# Fitting a helical minibinder to a DUF488 domain-containing protein

How can two helices cover a surface where greasy side chains lie among charged ones? This site on a DUF488 domain-containing protein from Pseudomonadota mixes methionine, valine, proline and phenylalanine with aspartate and arginine. A binder has to bury the nonpolar groups without leaving the charges deprived of both water and partners.

Target sequence: MTVFTIGYEGLDIDAFMSLLAEHGIETVVDIRELPLSRKPGFSKKALASVLNLSGLEYVHMVALGCPKLVRDRYQEDGNWKRYTDGFLKHLKTQKAAIDELSELAASSNCALLCYEADFNFCHRSMVANAVRDACGADVEHISATDAKTASPASLRLAFA

Starting binder, 90 residues: MEEEIKELKKELNNLIDAYEITKKKVEEQNQKILDSGLPEDSKTYKDMMKILVGLALKRISQYQQIKAVAKKLKKLMKKYKKLMKKKNGQ

Predicted starting complex, target first:
């Protein structure tokens, strides 16, 4: 079983939907503590509506979001080690949420949603690793920069 | 086998043409929403977003069809190439 992650930084809703379809995602698990965005379609209610219209499920697991205190400290000092220590401390208290996510990932193709494009500097990596540790899931980080298939224009040229 | 390849190339080109029209409509609708400045909870915004989602789903479906035809075509052209090699190797 595989748990996926995706960040919507640099994506409009169309590109986001394309990546979800390309990886066979069935459920988006929103792990933002504060699910608000100025980017159209990515605030909690709007995103839930987009996904439901697309035949996908939306679940918000606020317990897996990065606490405000940890985020505010990072904004002040830029210290990634302090951020990871703070978030991992929080995550240790969230066994019930990790177990719930692990069960959901066993029954559907789940993608963990946060903002950042780079999974290496996002709490979603730590959540995904916790699921791996809990149930042995593989982790796959979806990236918009990973060109998996040729564009339609390039396919026209290839078979010209 | 040659005729089947020709038919698939035609189908591929027709699908790509349709995809490009839909892709432009997606881009235009997305820009329309951005230019509107409407709040997310307004009826007009929700209606515009619904249109965008419908167009995006159509574009995604068209892309999947393009990939399926391209895969089929690649496979058939590989077979044809092997056949011509065998004939020329005599």
């Amino acid at each position: 079983m595989t748990v996926f992650t995706i960040g919507y930084e640099g994506l409009d809703i169309d590109a986001f939907m394309s990546l979800l379809a390309e990886h066979g995602i069935e459920t988006v698990v929103d792990i933002r503590e504060l699910p608000l965005s100025r980017k159209p379609g990515f605030s909690k209610k709007a995103l839930a509506s987009v996904l439901n219209l697309s035949g996908l499920e939306y679940v918000h697991m606020v317990a897996l979001g990065c606490p405000k205190l940890v985020r505010d400290r990072y904004q002040e000092d830029g210290n990634w080690k302090r951020y990871t220590d703070g978030f991992l401390k929080h995550l240790k208290t969230q066994k019930a949420a990790i177990d719930e996510l692990s069960e959901l990932a066993a029954s559907s193709n789940c993608a963990l949603l946060c903002y950042e494009a780079d999974f290496n500097f996002c709490h979603r990596s730590m959540v995904a690793n916790a699921v791996r540790d809990a149930c042995g899931a593989d982790v796959e980080h979806i990236s918009a920069t990973d060109a998996k298939t040729a564009s339609p224009a390039s396919l026209r040229l290839a078979f010209a | 086998m040659e005729e089947e390849i020709k038919e698939l190339k035609k189908e591929l080109n027709n699908l790509i043409d349709a995809y490009e029209i839909t892709k432009k409509k997606v881009e235009e609708q997305n820009q329309k929403i951005l230019d509107s400045g409407l709040p997310e909870d307004s009826k007009t915004y929700k209606d515009m977003m619904k249109i965008l989602v419908g167009l995006a789903l159509k574009r995604i479906s068209q892309y999947q069809q393009i990939k399926a035809v391209a895969k089929k075509l690649k496979k058939l052209m590989k077979k044809y190439k092997k056949l011509m090699k065998k004939k020329n190797g005599q």

The structures and binding effects described here, however plausible, are computed rather than measured. Each variant is built on, and compared with, the best design so far, called the template. All replacements are in the binder.

## Asp17Leu and Leu57His

Problem: Might Asp17Leu with Leu57His make this a weaker binder of the target?

Solution: Yes, it is predicted to be weaker. On the first helix, Asp17 forms a salt bridge with target Arg156, which leucine only grazes. On the second, Leu57 rests against target Met17 and Ser54, while histidine hydrogen-bonds to the serine and leaves the methionine. Either loss could be responsible.

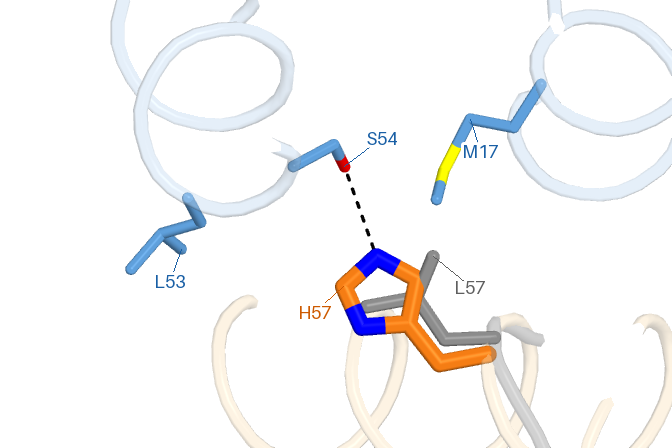
Leu57His beside target Met17, Leu53 and Ser54, with the old side chain gray, the new one orange and target residues blue. Here and below, any dashes link polar atoms that lie close in one sampled model; the text counts only contacts that most of the models share.

## Lys9Tyr and Gln64Asn

Problem: If I introduce Lys9Tyr and Gln64Asn, does binding go down?

Solution: No, predicted binding holds about steady. Lys9 hardly reaches the target, whereas tyrosine lies against target Arg156, Phe159 and Ala160 and hydrogen-bonds to the arginine's backbone. Asn64 gives up a faint contact with target Ala21, and binder Tyr63 loses its hydrogen bond to the backbone of target Ala150. Gains and losses may cancel, and the template stays.

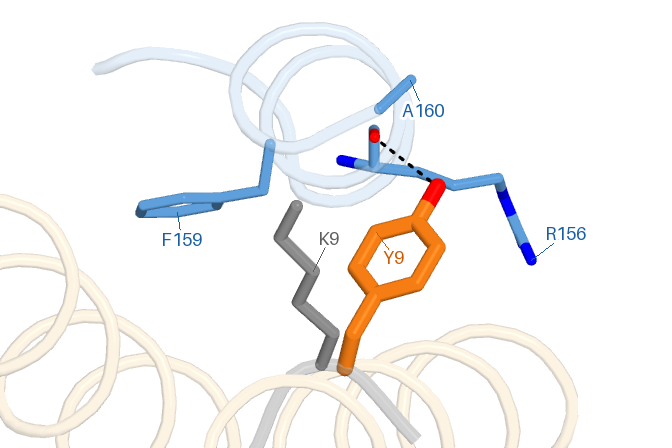
Lys9Tyr with target Arg156, Phe159 and Ala160.

## Lys9Ile and Tyr19Phe

Problem: Does the variant with Lys9Ile and Tyr19Phe bind more tightly than the template?

Solution: No; modelled binding is weaker. Ile9 only brushes target Phe159, and Phe19 meets target Pro152 as tyrosine does. Elsewhere, binder Lys74 leaves target Phe159, while binder Ile60 gains target Ala21. These small changes do not clearly explain the decline.

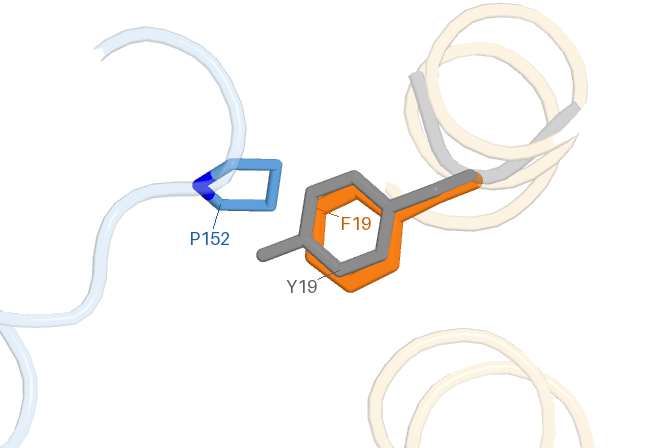
Tyr19Phe with target Pro152.

## Val53Asn and Lys67Glu

Problem: How is binding affected by Val53Asn and Lys67Glu?

Solution: Very negatively, the prediction says. On the second helix, Val53 touches target Val50 and Leu53, but asparagine keeps only the leucine. Glu67, unlike the lysine, engages target Ser18 and Thr149. The binder shifts, and its Ile33 and Leu34 leave target Pro40. A polar amide on a greasy patch is a plausible cost, though the charge reversal may contribute.

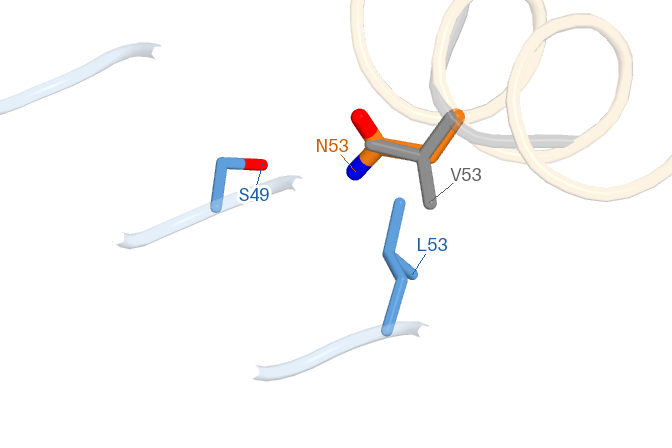
Val53Asn with target Ser49 and Leu53, the old binder laid onto the new pose.

## Leu12Trp and Leu57Thr

Problem: In which direction do Leu12Trp and Leu57Thr shift affinity?

Solution: Neither; predicted affinity is about unchanged. Leu12 contacts target Phe159, and the broader tryptophan adds target Leu155, Arg156 and Ala158. Threonine, however, loses target Ser54 and most contact with target Met17, while binder Tyr63 and Ile66 leave target Pro152. This looks like an even trade, and neither replacement is kept.

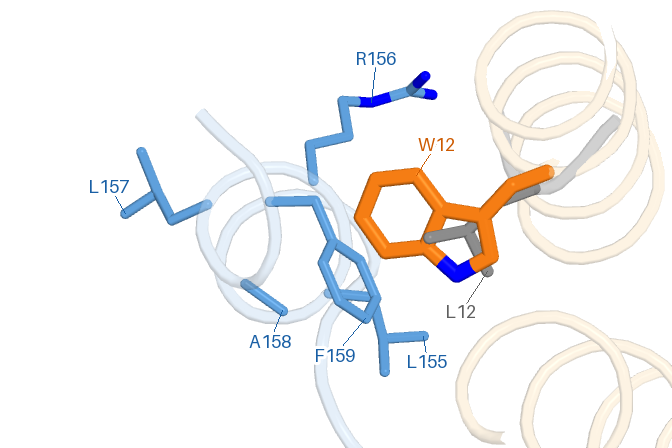
Leu12Trp with target residues Leu155 through Phe159.

## Ile16Phe and Val53Tyr

Problem: Would Ile16Phe and Val53Tyr help or hurt the interaction?

Solution: They are predicted to hurt it badly. In the template, Ile16 sits against target Pro152 and Arg156, and Val53 against target Val50 and Leu53. The variant cannot be placed reliably on the target, so its contacts are unknown. One or both rings may be too bulky.

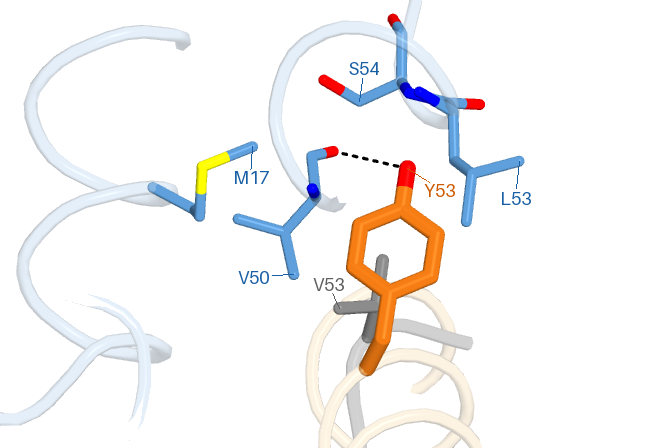
Val53Tyr with target Met17, Val50, Leu53 and Ser54.

## Ile33Leu and Met49Phe

Problem: Could Ile33Leu with Met49Phe make a weaker binder?

Solution: Yes, a far weaker one in the model. Position 33 touches target Pro40 with either side chain. Met49 spans target Pro40 and Val50, whereas phenylalanine leaves the proline and meets target Gly41, Ala46 and Val50. Flexible methionine may fit this pose better, but the contacts hardly account for so large a drop.

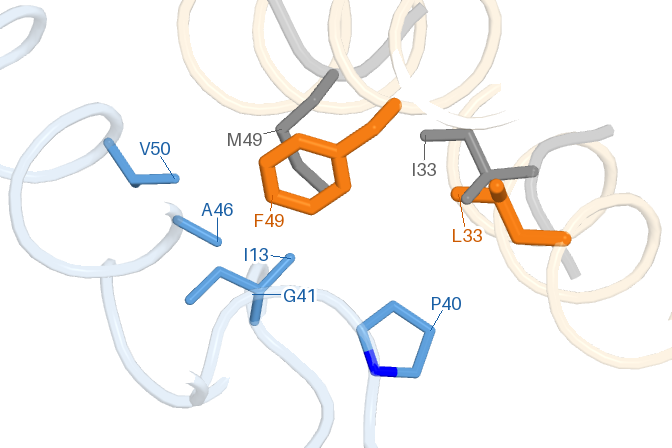
Met49Phe and Ile33Leu with target Ile13, Pro40, Gly41, Ala46 and Val50.

## Leu12Trp and Leu57Phe

Problem: If I pair Leu12Trp with Leu57Phe, does binding go down?

Solution: Yes, computed binding drops. Trp12 again extends beyond target Phe159 to its neighbours, while Phe57 loses target Ser54 and only skims target Met17. This variant differs from the earlier tryptophan variant only at position 57, so phenylalanine appears less suitable there than threonine, perhaps through bulk. Binder Asn13 also loses its hydrogen bond to target Arg156.

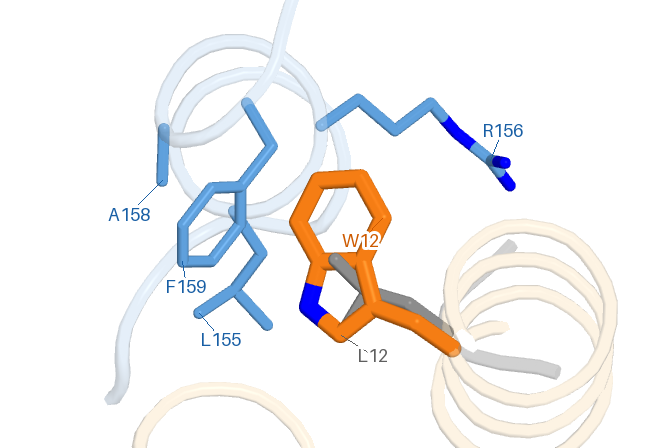
Leu12Trp with target Leu155, Arg156, Ala158 and Phe159.

## Leu34Met and Ile60Gln

Problem: Does the variant with Leu34Met and Ile60Gln hold the target more tightly?

Solution: No; predicted binding is much weaker. Met34 preserves leucine's contact with target Pro40. Ile60 covers target Met17 and Ser18, but glutamine moves to target Ala21, and binder Ala56 leaves target Asp14. Losing nonpolar cover over the target methionine seems the likelier cause, although the replacements are not tested separately.

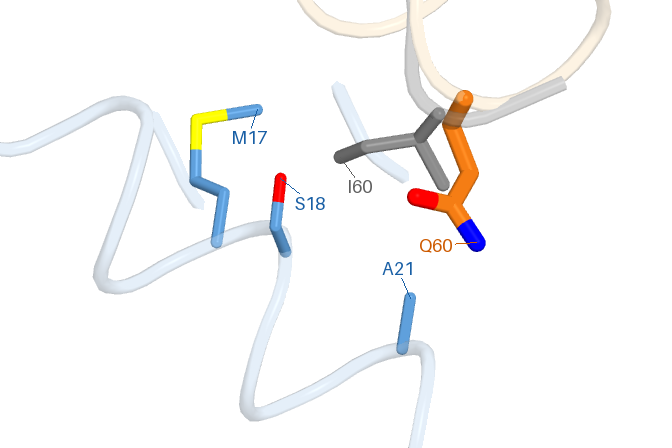
Ile60Gln with target Met17, Ser18 and Ala21.

## Met49Leu and Leu57Ala

Problem: How do Met49Leu and Leu57Ala affect binding?

Solution: Negatively, by prediction. Leu49 keeps target Val50 but trades target Pro40 for Ala46. Ala57 loses target Ser54 and scarcely reaches target Met17. Both side chains are shorter, which may loosen the packing. The starting design remains the template.

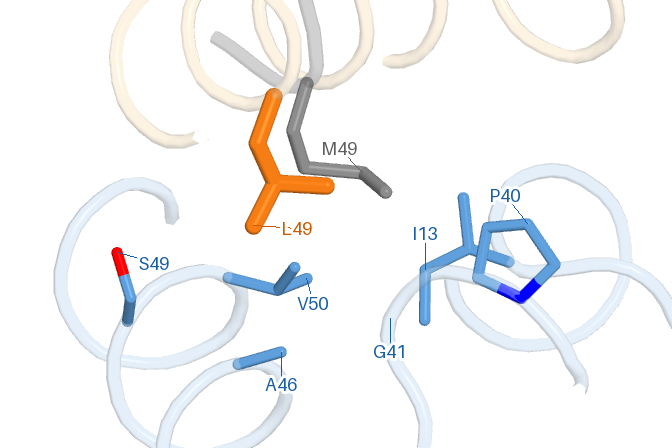
Met49Leu with target Pro40, Ala46, Val50 and their neighbours.

## Leu15Met and Leu52Phe

Problem: Which way do Leu15Met and Leu52Phe move affinity?

Solution: Upward; affinity is expected to rise. Position 15 makes no lasting target contact before or after. Leu52 touches target Ile13, whereas phenylalanine lies on target Pro40, Gly41 and Ala46, small residues that plausibly leave room for a flat ring.

The binder shifts. Its Tyr19 gains a hydrogen bond to target Asp14, and its Asn30 one to the backbone of target Arg38, while its Ile33 and Leu34 leave target Pro40. The contacts point to Phe52, but a role for Met15 cannot be excluded. Both enter the template.

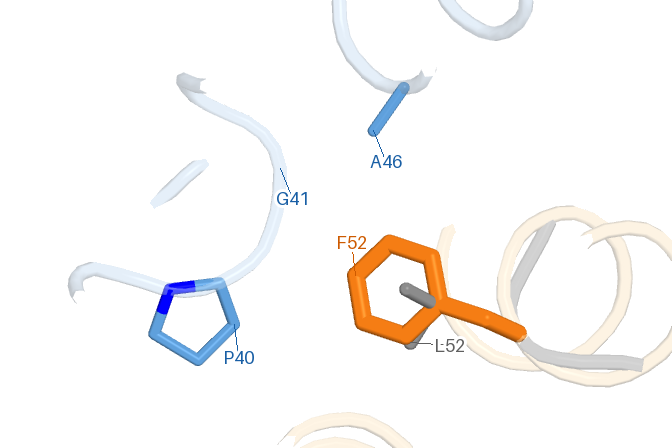
Leu52Phe with target Pro40, Gly41 and Ala46, the old binder laid onto the new pose.

## Ser36Asn and Tyr63Asn

Problem: Would Ser36Asn and Tyr63Asn help or hurt?

Solution: They help, according to the model. Neither residue at position 36 steadily touches the target. In the template, Tyr63 lies against target Asp14, Ala15, Ser18 and Pro152. Asparagine keeps the aspartate and proline and adds a hydrogen bond to the aspartate, which may offset its smaller surface. Both replacements are carried forward.

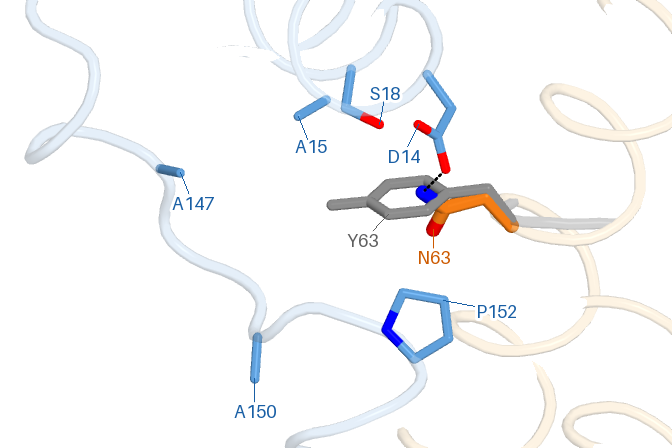
Tyr63Asn with target Asp14, Ala15, Ser18, Pro152 and their neighbours.

## Arg59Ser and Leu73Ile

Problem: Might Arg59Ser with Leu73Ile weaken the binder?

Solution: Yes, weaker binding is predicted. Arg59 forms salt bridges with target Asp12 and Asp14, while serine only just reaches the latter. Ile73 retains leucine's contact with target Phe159. Lost reach at position 59 is the likelier cost, despite a new salt bridge from binder Lys23 to target Asp12. The template stays.

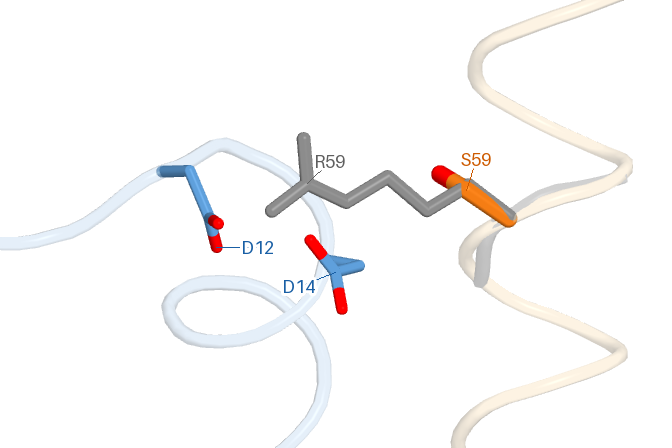
Arg59Ser with target Asp12 and Asp14.

## Glu20Leu and Lys67Tyr

Problem: If I introduce Glu20Leu and Lys67Tyr, does binding fall?

Solution: Yes, predicted binding falls sharply. Position 20 makes only glancing contact either way. Lys67 now hydrogen-bonds to target Ser18; tyrosine instead bonds to target Thr149 and the Ala150 backbone. Binder Glu40 loses its salt bridge with target Lys45, and binder Asn63 leaves target Pro152. These losses may outweigh the new bonds, and neither replacement is kept.

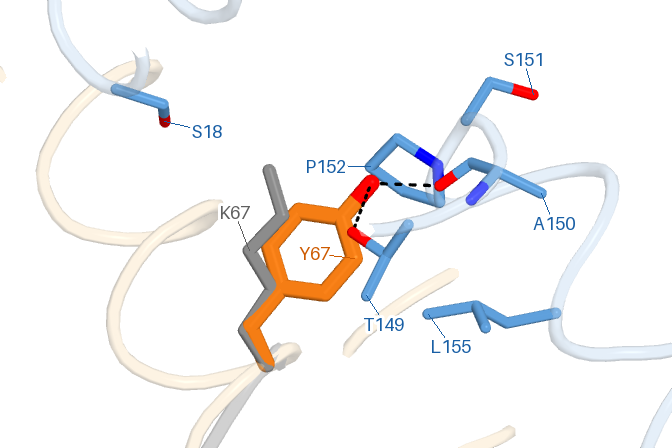
Lys67Tyr with target Ser18, Thr149, Ala150, Leu155 and their neighbours.

## Arg59Gln and Asn63Tyr

Problem: Does the variant with Arg59Gln and Asn63Tyr bind more tightly than the template?

Solution: Yes, it is predicted to bind more tightly. Gln59 gives up arginine's salt bridges but, unlike serine, hydrogen-bonds to target Asp14. Tyr63 trades asparagine's hydrogen bond for renewed contact with target Ala15 and Ser18. Binder Lys23 and Lys67 form salt bridges with target Asp12 and Glu22, respectively, and binder Ile60 gains target Ile13.

Since both removing and restoring Tyr63 accompany improvements, its value may depend on its neighbours, or the partner replacements may supply the gains. Both changes are kept.

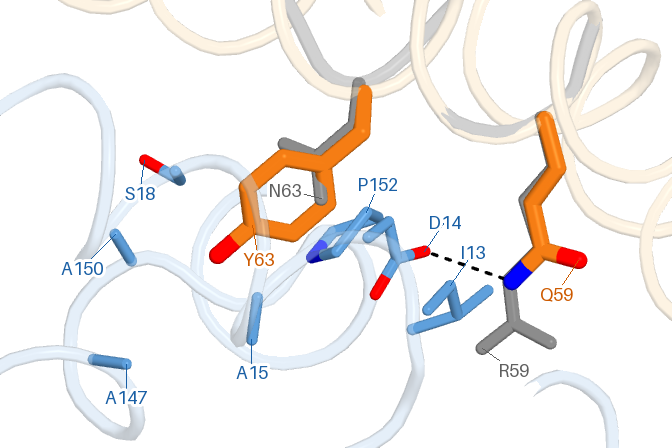
Asn63Tyr and Arg59Gln with target Ile13, Asp14, Ala15, Ser18, Pro152 and their neighbours.

## Leu15Met, Ser36Asn, Leu52Phe and Arg59Gln together

This last variant is the best overall. With four net replacements, it has a confidently modelled interface and is predicted to be far better than the start.

Final sequence: MEEEIKELKKELNNMIDAYEITKKKVEEQNQKILDNGLPEDSKTYKDMMKIFVGLALKQISQYQQIKAVAKKLKKLMKKYKKLMKKKNGQ

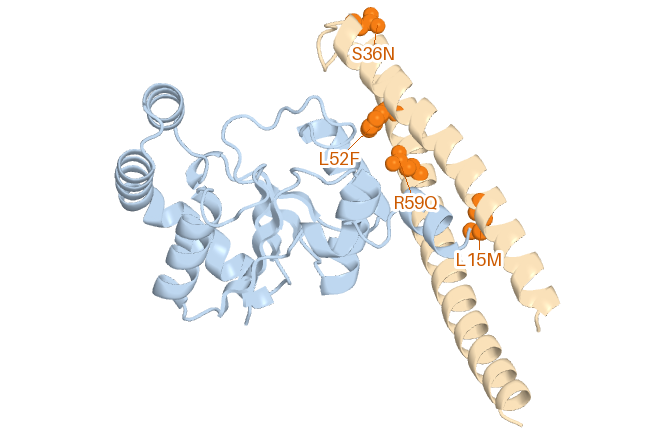
The final complex, with the target pale blue, the binder pale orange and side chains that differ from the start as orange spheres.

## What this target wants

The predictions favor a nonpolar face on the binder's second helix: Phe52 over target Pro40, Gly41 and Ala46, Leu57 against target Val50 and Leu53, and Ile60 on target Ile13 and Met17. Farther along, binder Ile16, Tyr63 and Ile66 meet target Pro152, while binder Leu12, Leu73 and Met77 gather around target Phe159.

They also favor partners for the charges. Binder Tyr19 and Gln59 hydrogen-bond to target Asp14, and position 59 seems to need polar reach more than positive charge. Binder Asp17 and Glu20 pair with target Arg156, while binder Lys23, Glu40 and Lys67 pair with target Asp12, Lys45 and Glu22, respectively.

The cautions are less certain, because replacements come in pairs and many precede the change of pose. The predictions disfavor variants with asparagine or tyrosine at binder position 53, glutamine at 60, a ring or alanine at 57, or serine at 59, as well as those that give up Asp17, Met49 or Lys67.